Mutating a minibinder against a Bacillales PRD domain-containing protein

The target is a PRD domain-containing protein from Bacillales.

Target sequence: MHMIEEIVREVAGPADENMSEYSECKRLMRMIESEMREKKIDIPRDRWLAICAHLLAFVRRMASGEKLPQVEAELFEEIHPEMLSLSSRVLFGEETCSQEDGTEVFLLAVHFEAIRANQGK

Starting binder sequence: MNKKKKKSALQKILDAAKKGDEESFVKYFKELKDDDDDEEDIEEIRKEYHLIYEELQAIFSNQ

Predicted starting complex, target first:
């Protein structure tokens, strides 16, 4: 668990360690680590940095009420269902998300697909 | 194992983001929307989807 704290501190900087946004970001990262460990998928450090930056932005969008534009359903069909499910569970605690939150699920799922594609390199 | 048909919509979008070709990225998104309108929507689509373009580009920058 020290790794996740180091990653968040590196991305966000030390002055903001106690903000609720950072605590939520760490919680999401811990869920990802747990699920990926079960799947035997290793996440390289550079991927953790990218995921952390993304999750922090996501947490801030949820707090501000900002919504990303919708992406078409055809894009979801190209992503492995287990990666979409993982993304939805991490971000929203559900196996499926509402239509307006689909872009968030999509973007994180693309991170996961990239990690899967590079597994074993 | 990479004997596939034409590139899928997702692959076109990801490839455009990877190359830094936002113009193509926007065109591919417009095609998905099944929008028959003229180029007037292109700039609005570019502005609306710019953040998604940057996020996808960042995913591949660490490779």
């Amino acid at each position: 668990m020290h790794m996740i704290e180091e990653i968040v501190r590196e991305v966000a900087g030390p002055a903001d360690e106690n903000m609720s946004e950072y605590s939520e970001c760490k919680r999401l990262m811990r869920m990802i680590e747990s699920e990926m460990r079960e799947k035997k998928i290793d996440i390289p450090r550079d991927r953790w940095l990218a995921i952390c930056a993304h999750l922090l932005a996501f947490v801030r969008r949820m707090a501000s009420g900002e919504k990303l534009p919708q992406v078409e359903a055809e894009l979801f069909e190209e992503i492995h269902p287990e990666m979409l499910s993982l993304s939805s569970r991490v971000l929203f605690g559900e196996e499926t998300c509402s239509q307006e939150d689909g872009t968030e699920v999509f973007l994180l799922a693309v991170h996961f697909e990239a990690i899967r594609a590079n597994q074993g390199k | 194992m990479n004997k596939k048909k034409k590139k899928s919509a997702l692959q076109k979008i990801l490839d455009a983001a990877k190359k830094g070709d936002e113009e193509s990225f926007v065109k591919y998104f417009k095609e998905l929307k099944d929008d028959d309108d003229d180029e007037e929507d292109i700039e609005e689509i570019r502005k609306e989807y710019h953040l998604i373009y940057e996020e996808l580009q960042a995913i591949f920058s660490n490779q």

All structures and binding outcomes described here are computational predictions, not measurements.

The first variant changes the binder from L to N at position 10 and L to Y at position 32, and for predicted binding the pair is detrimental. L10, in helix 1, lies against the target's L75, E78 and F106; asparagine keeps L75 but leaves the other two and hydrogen bonds to the backbone of target E74. Y32, in helix 2, also bonds to E74 and lets go of L75. The polar contacts apparently do not repay the lost hydrophobic packing, and the starting design remains the parent.

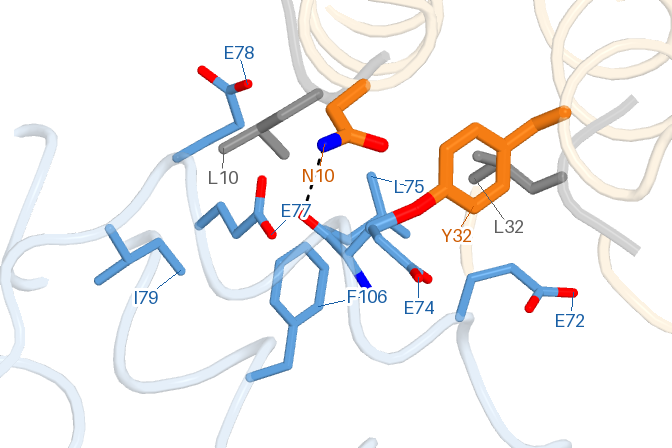
L to N at position 10 and L to Y at position 32, with old side chains gray, new ones orange, and target residues including E74, L75, E78 and F106 blue. Each close-up shows one of several predicted models, with close polar atoms joined by dashes; the text follows the consensus of the predictions, so the two can differ.

Here we examine K to M at position 33 with I to V at position 59. Predicted binding is essentially unaffected, and the parent stays. Methionine gives up a salt bridge to target E72, which suggests the bridge is dispensable. In helix 3, valine preserves isoleucine's packing against target V110 and H111 and its backbone hydrogen bond to R47.

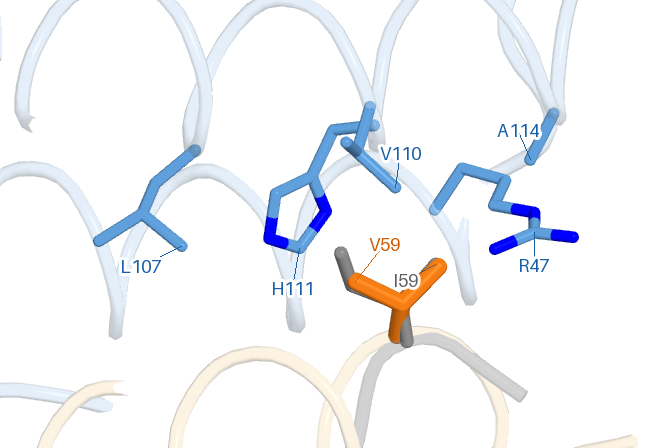
I to V at position 59, with target R47, V110 and H111.

For K to E at position 33 with L to I at position 56, the prediction is greatly reduced binding. No reliable complex emerges, so any explanation is inference. Glutamate would face the like charge of target E72, and a beta-branched isoleucine may fit poorly where L56 meets target L107 and V110.

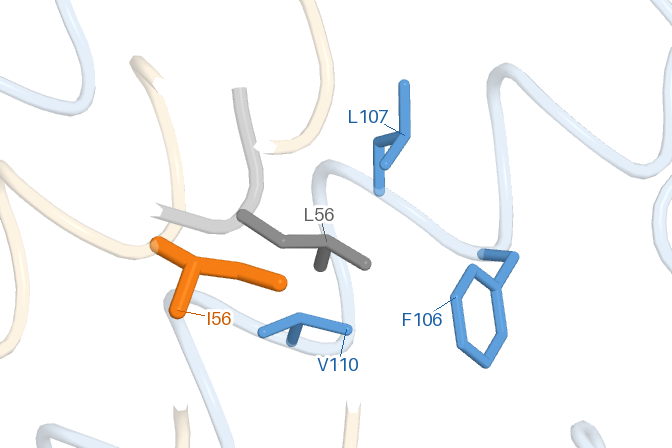
L to I at position 56, with target F106, L107 and V110.

Should we make L to N at position 32 and K to N at position 33, recognition of the target is expected to deteriorate. N32 still touches target E72 but loses E74 and L75, and N33 cannot form the salt bridge. Two short amides probably leave helix 2 with too little hold in this parent.

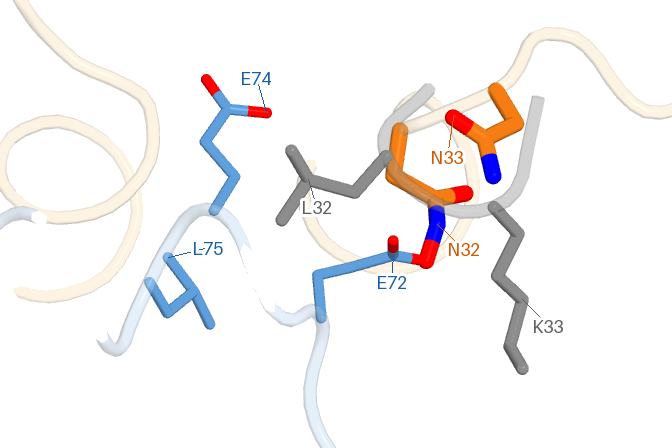
L to N at position 32 and K to N at position 33, with target E72, E74 and L75.

Applied to the parent, L to R at position 14 with L to A at position 32 strongly disfavors predicted binding, and the binder cannot be placed with confidence. Alanine would remove most of L32's packing surface, while arginine would bring a charge near target V110, which L14 only grazes. Either could be responsible.

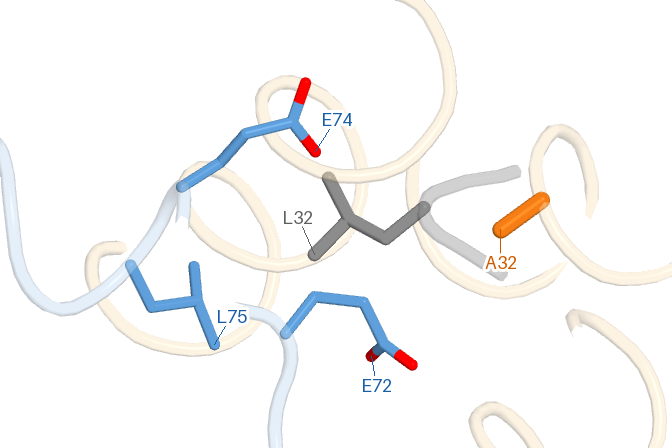
L to A at position 32, laid onto the parent's pose beside target E72, E74 and L75.

For predicted binding, L to K at position 10 with Q to T at position 63 is severely detrimental. The docking becomes uncertain. Since the terminal Q63 hardly reaches the target, I suspect the lysine, which would put a charge against the hydrophobic target residues L75 and F106.

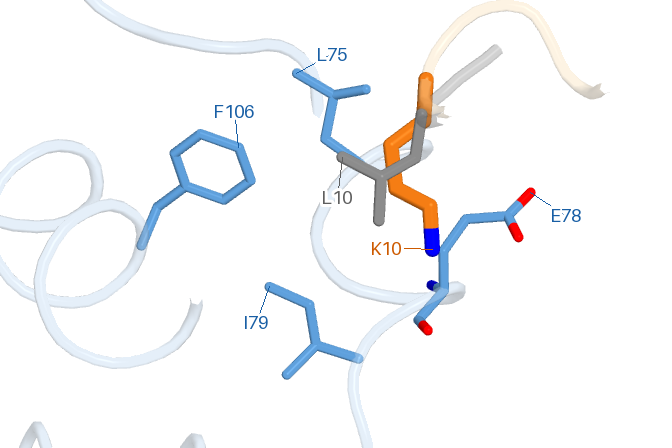
L to K at position 10, laid onto the parent's pose beside target L75, E78 and F106.

Here the mutations are S to N at position 8 and E to L at position 55. Modelled binding is sharply diminished, with no trustworthy structure to inspect. In the parent, the loop residue S8 hydrogen bonds to target E78, and E55 in helix 3 to target H54. Leucine cannot supply the latter bond, and asparagine may have the wrong reach for the former.

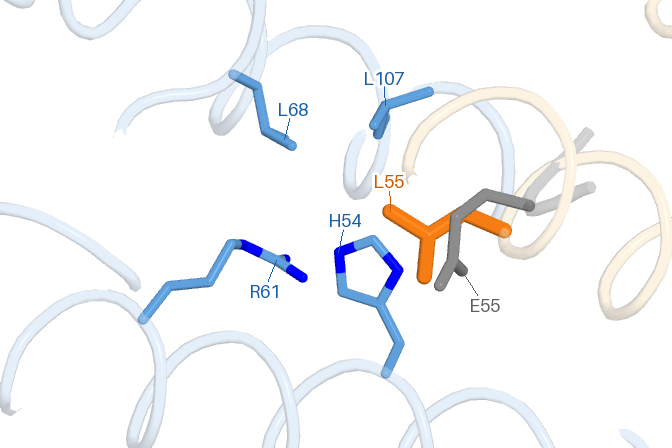
E to L at position 55, with target H54, R61 and L107.

With S to D at position 8 and I to K at position 52, the predicted call is much weaker binding. Again no binding mode is well defined. Aspartate could repel target E78, and lysine may be partly buried where I52 rests on target P69 and T103.

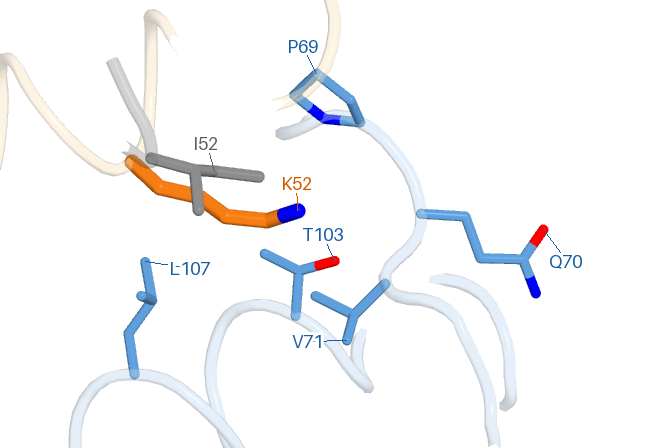
I to K at position 52, with target P69, V71 and T103.

If we introduce K to F at position 3 and A to L at position 58, recognition is predicted to improve, and this variant becomes the parent. Position 3 makes no lasting contact either way. L58, however, reaches target A53 and H54, which alanine does not, so added packing from helix 3 is the likelier cause. Elsewhere, binder L14 settles onto target V110 and binder E55 gains a salt bridge to target R61.

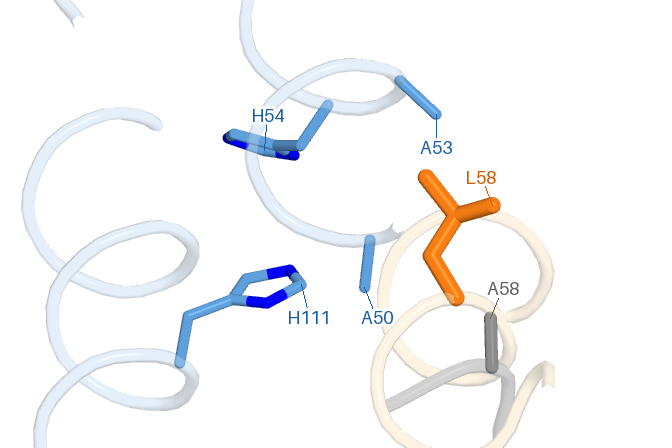
A to L at position 58, with target A50, A53 and H54.

Applied to this parent, F to K at position 3 with L to Y at position 58 disfavors modelled binding. Tyrosine lies on target A50 instead of A53 and H54, perhaps because the ring is too large for leucine's spot. The recent L14 and E55 gains vanish, although binder E55 now bonds to target H111 and binder F60 meets target V110. A contribution from the reversal at position 3 cannot be excluded.

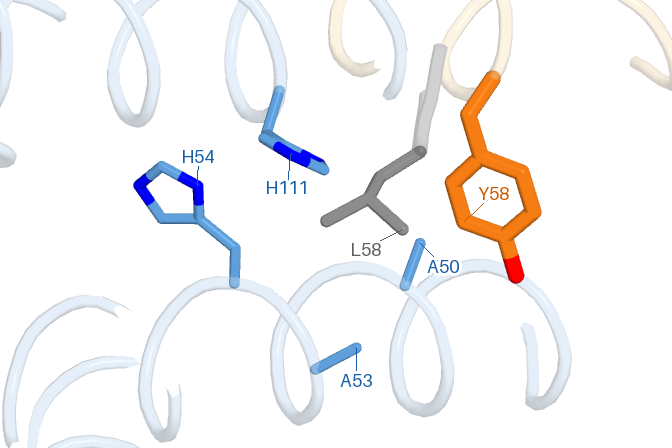
L to Y at position 58, with target A50, A53 and H54.

For predicted binding, E to K at position 48 with L to T at position 51 is beneficial, and both are carried forward. The contacts do not explain it: these helix 3 positions touch target P69 and L68, respectively, before and after. Lysine might suit the acidic character of that target loop, which carries E66 and E72.

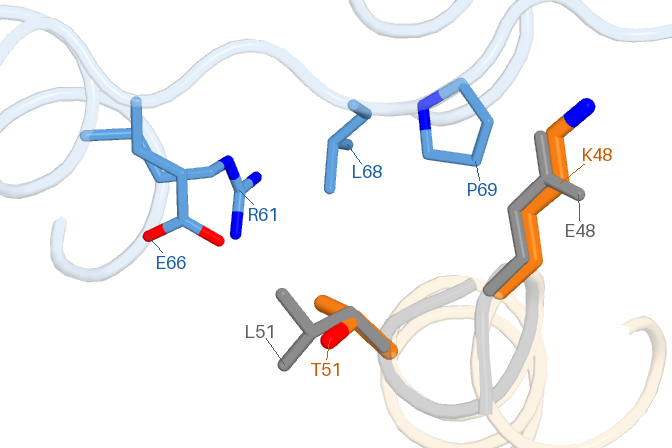
E to K at position 48 and L to T at position 51, with target R61, E66, L68 and P69.

Here we take L to K at position 10 and I to K at position 59. Computed binding falls steeply, and no convincing complex forms. Both mutations put charge on hydrophobic contacts, one at target L75 and F106 and the other at V110, where stripping water from lysine would probably be costly.

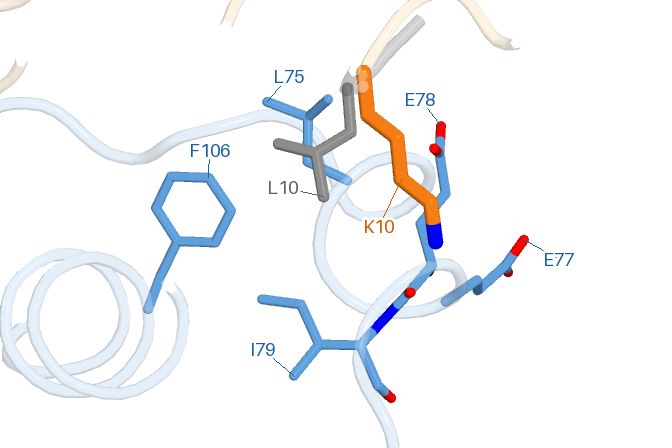
L to K at position 10, laid onto the parent's pose near target L75, E78, I79 and F106.

For I to V at position 52 with E to Q at position 55, the prediction is enhanced binding, making this the new parent. Valine keeps target P69 but loses T103. Glutamine retains the hydrogen bond to target H54 and the contact with L107, and trades the R61 salt bridge for packing against H54 and R61. Binder K33 also regains its bridge to target E72, which had lapsed. A neutral amide may fit better here, though neither mutation is tested alone.

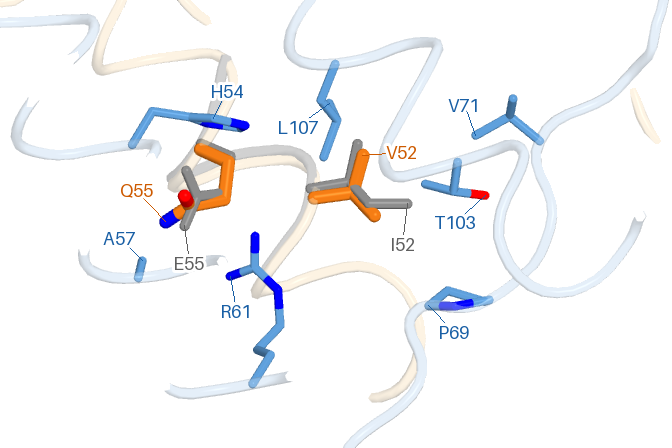
I to V at position 52 and E to Q at position 55, with target H54, R61, P69 and T103.

Should L to H at position 32 and Q to Y at position 55 be made, predicted recognition deteriorates badly. H32 hydrogen bonds to target E74 but leaves E72. Y55 abandons target H54 to pack against A57 and bond to R61, while binder L58 loses target A53 and H54 and binder N62 loses target D46. The bulky ring may be levering the end of helix 3 away.

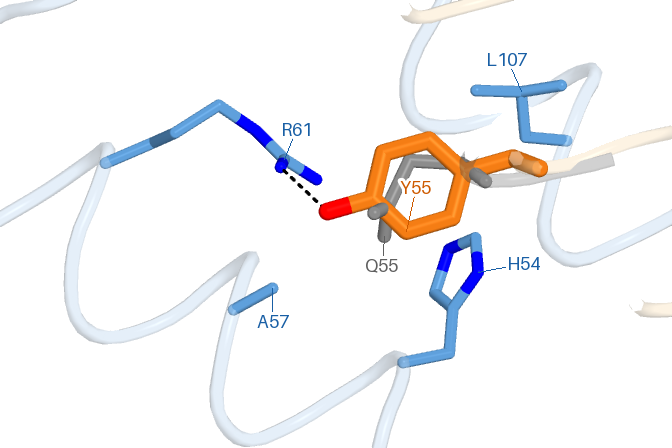
Q to Y at position 55, with target H54, A57, R61 and L107.

Applied to the parent, L to F at position 10 with L to K at position 14 disfavors computed binding. Phenylalanine reaches target V110 but loses L75 and a backbone hydrogen bond to E78, and K14 gives up leucine's contact with V110. Binder A9 loses its own backbone bond to E78, and binder Q55 packs less fully. Helix 1 seems to sit differently, so shape may matter as well as hydrophobicity.

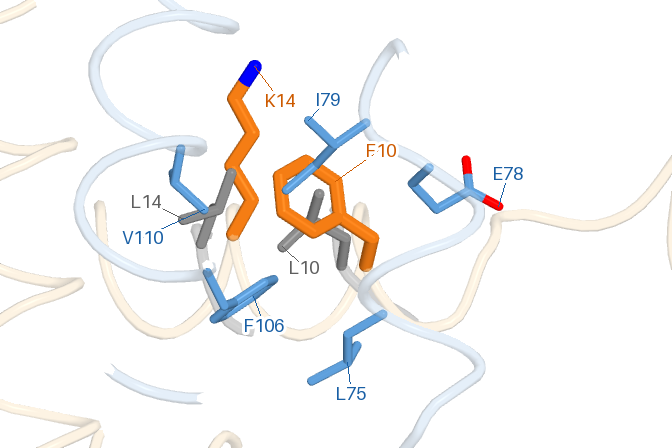
L to F at position 10 and L to K at position 14, with target L75, E78, F106 and V110.

For predicted binding, L to N at position 32 with K to R at position 33 is about neutral, and the parent is kept. Both new residues merely brush target E72, so the leucine packing and the salt bridge are gone. The contacts do not explain why this is tolerated when the earlier asparagine pair is not; both the parent and residue 33 differ.

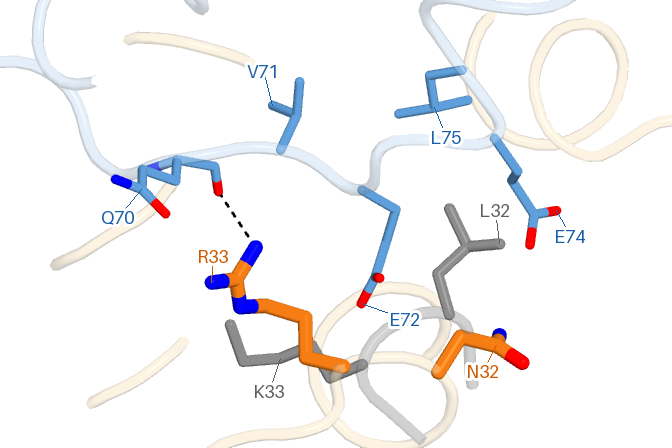
L to N at position 32 and K to R at position 33, with target E72, E74 and L75.

Here we examine A to K at position 9 and K to N at position 33. Predicted binding is diminished. K9 keeps the backbone hydrogen bond to target E78, N33 touches target E72 without pairing charges, and binder N62 loses its bond to the backbone of target D46. The previous variant tolerates similar losses, so the cause is unclear, though asparagine's low helix propensity could contribute.

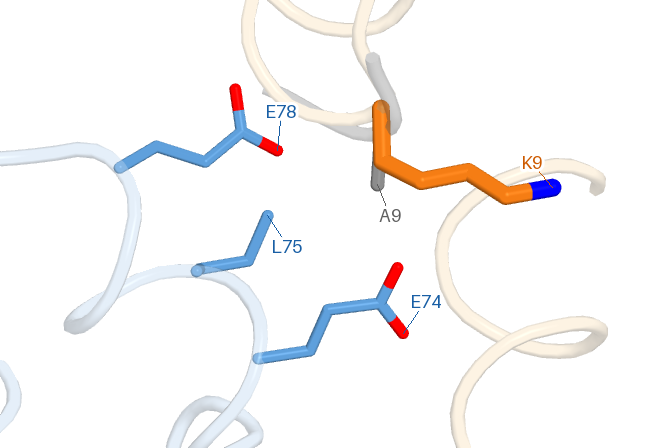
A to K at position 9, with target E74, L75 and E78.

With F to H at position 29 and K to R at position 33, the predicted call is a large loss of binding. F29, in helix 2, covers target V71 and L75, whereas the smaller, more polar histidine scarcely reaches them. Binder Q55 and L58 lose some packing too. R33 drops the bridge to target E72, but it also does so in a neutral variant, which points to the histidine.

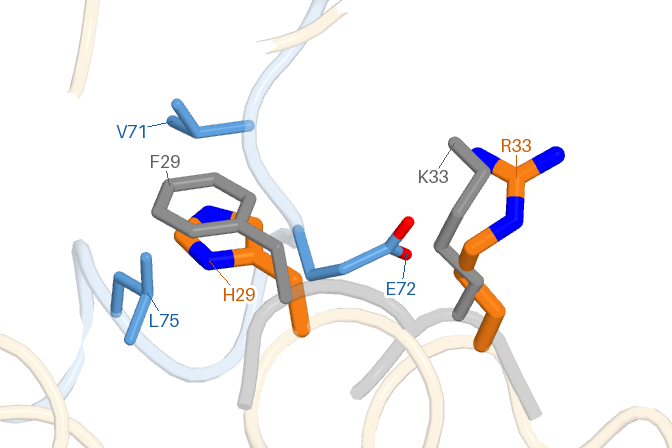
F to H at position 29 and K to R at position 33, with target V71, E72 and L75.

If we make A to H at position 9 and Q to Y at position 55, recognition is expected to deteriorate severely. H9 loses the backbone bond to target E78. Y55 again moves from target H54 toward A57 and R61, and binder L58 and N62 again lose contacts. Seeing this alongside two different mutations strengthens the case that tyrosine disturbs helix 3.

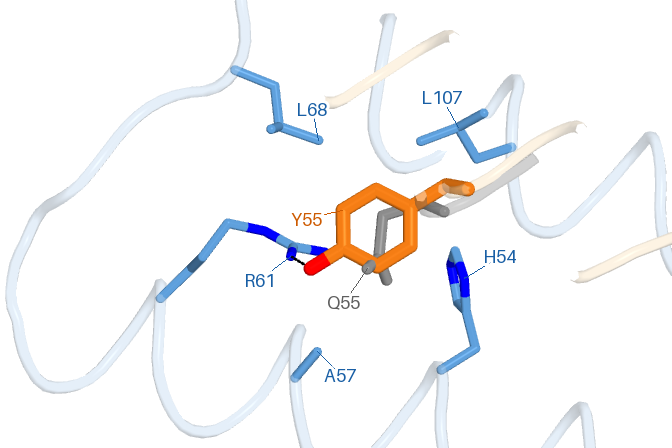
Q to Y at position 55, with target H54, A57, R61, L68 and L107.

The best design overall is therefore the standing parent, which carries K to F at position 3, E to K at position 48, L to T at position 51, I to V at position 52, E to Q at position 55 and A to L at position 58. It is predicted to bind far better than the starting design, with a confidently modelled interface.

Final binder sequence: MNFKKKKSALQKILDAAKKGDEESFVKYFKELKDDDDDEEDIEEIRKKYHTVYEQLQLIFSNQ

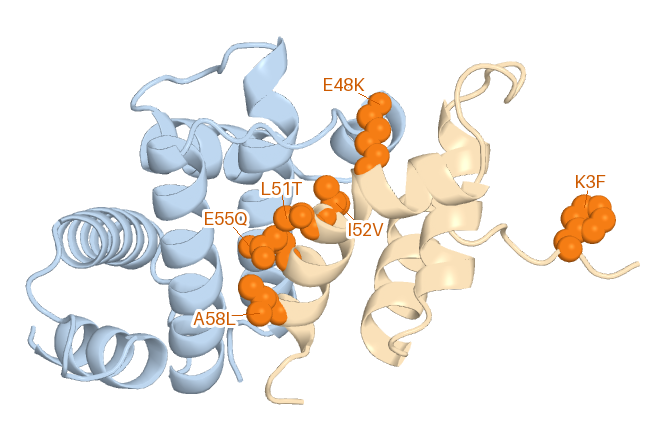
The final complex, with the target pale blue, the binder pale orange and the side chains that differ from the start as orange spheres.

The predictions favor a binder that covers the target's V71, L75 and F106 with hydrophobic side chains, here L10, I13 and F29, while binder S8 and the backbone at positions 9 and 10 hydrogen bond to target E78. Binder L32 and K33 add packing and a salt bridge around target E72, but these contacts can be spared in some combinations.

Along helix 3, they favor aliphatic residues: leucine at 56 against target L107 and V110, leucine at 58 against target A53 and H54, and isoleucine or valine at 59 against target V110 and H111. Position 55 does best with a slender polar side chain that bonds to target H54, particularly glutamine accompanied by valine at 52. Over the target's L68 and P69, the binder pair K48 and T51 is preferred.

The variants that fare poorly suggest avoiding polar or charged residues at binder positions 10, 14 and 29, lysine at 52 or 59, tyrosine at 55 or 58, and acidic residues facing target E72 or E78. Because every variant carries two mutations, each of these single-position preferences remains an inference from the predictions.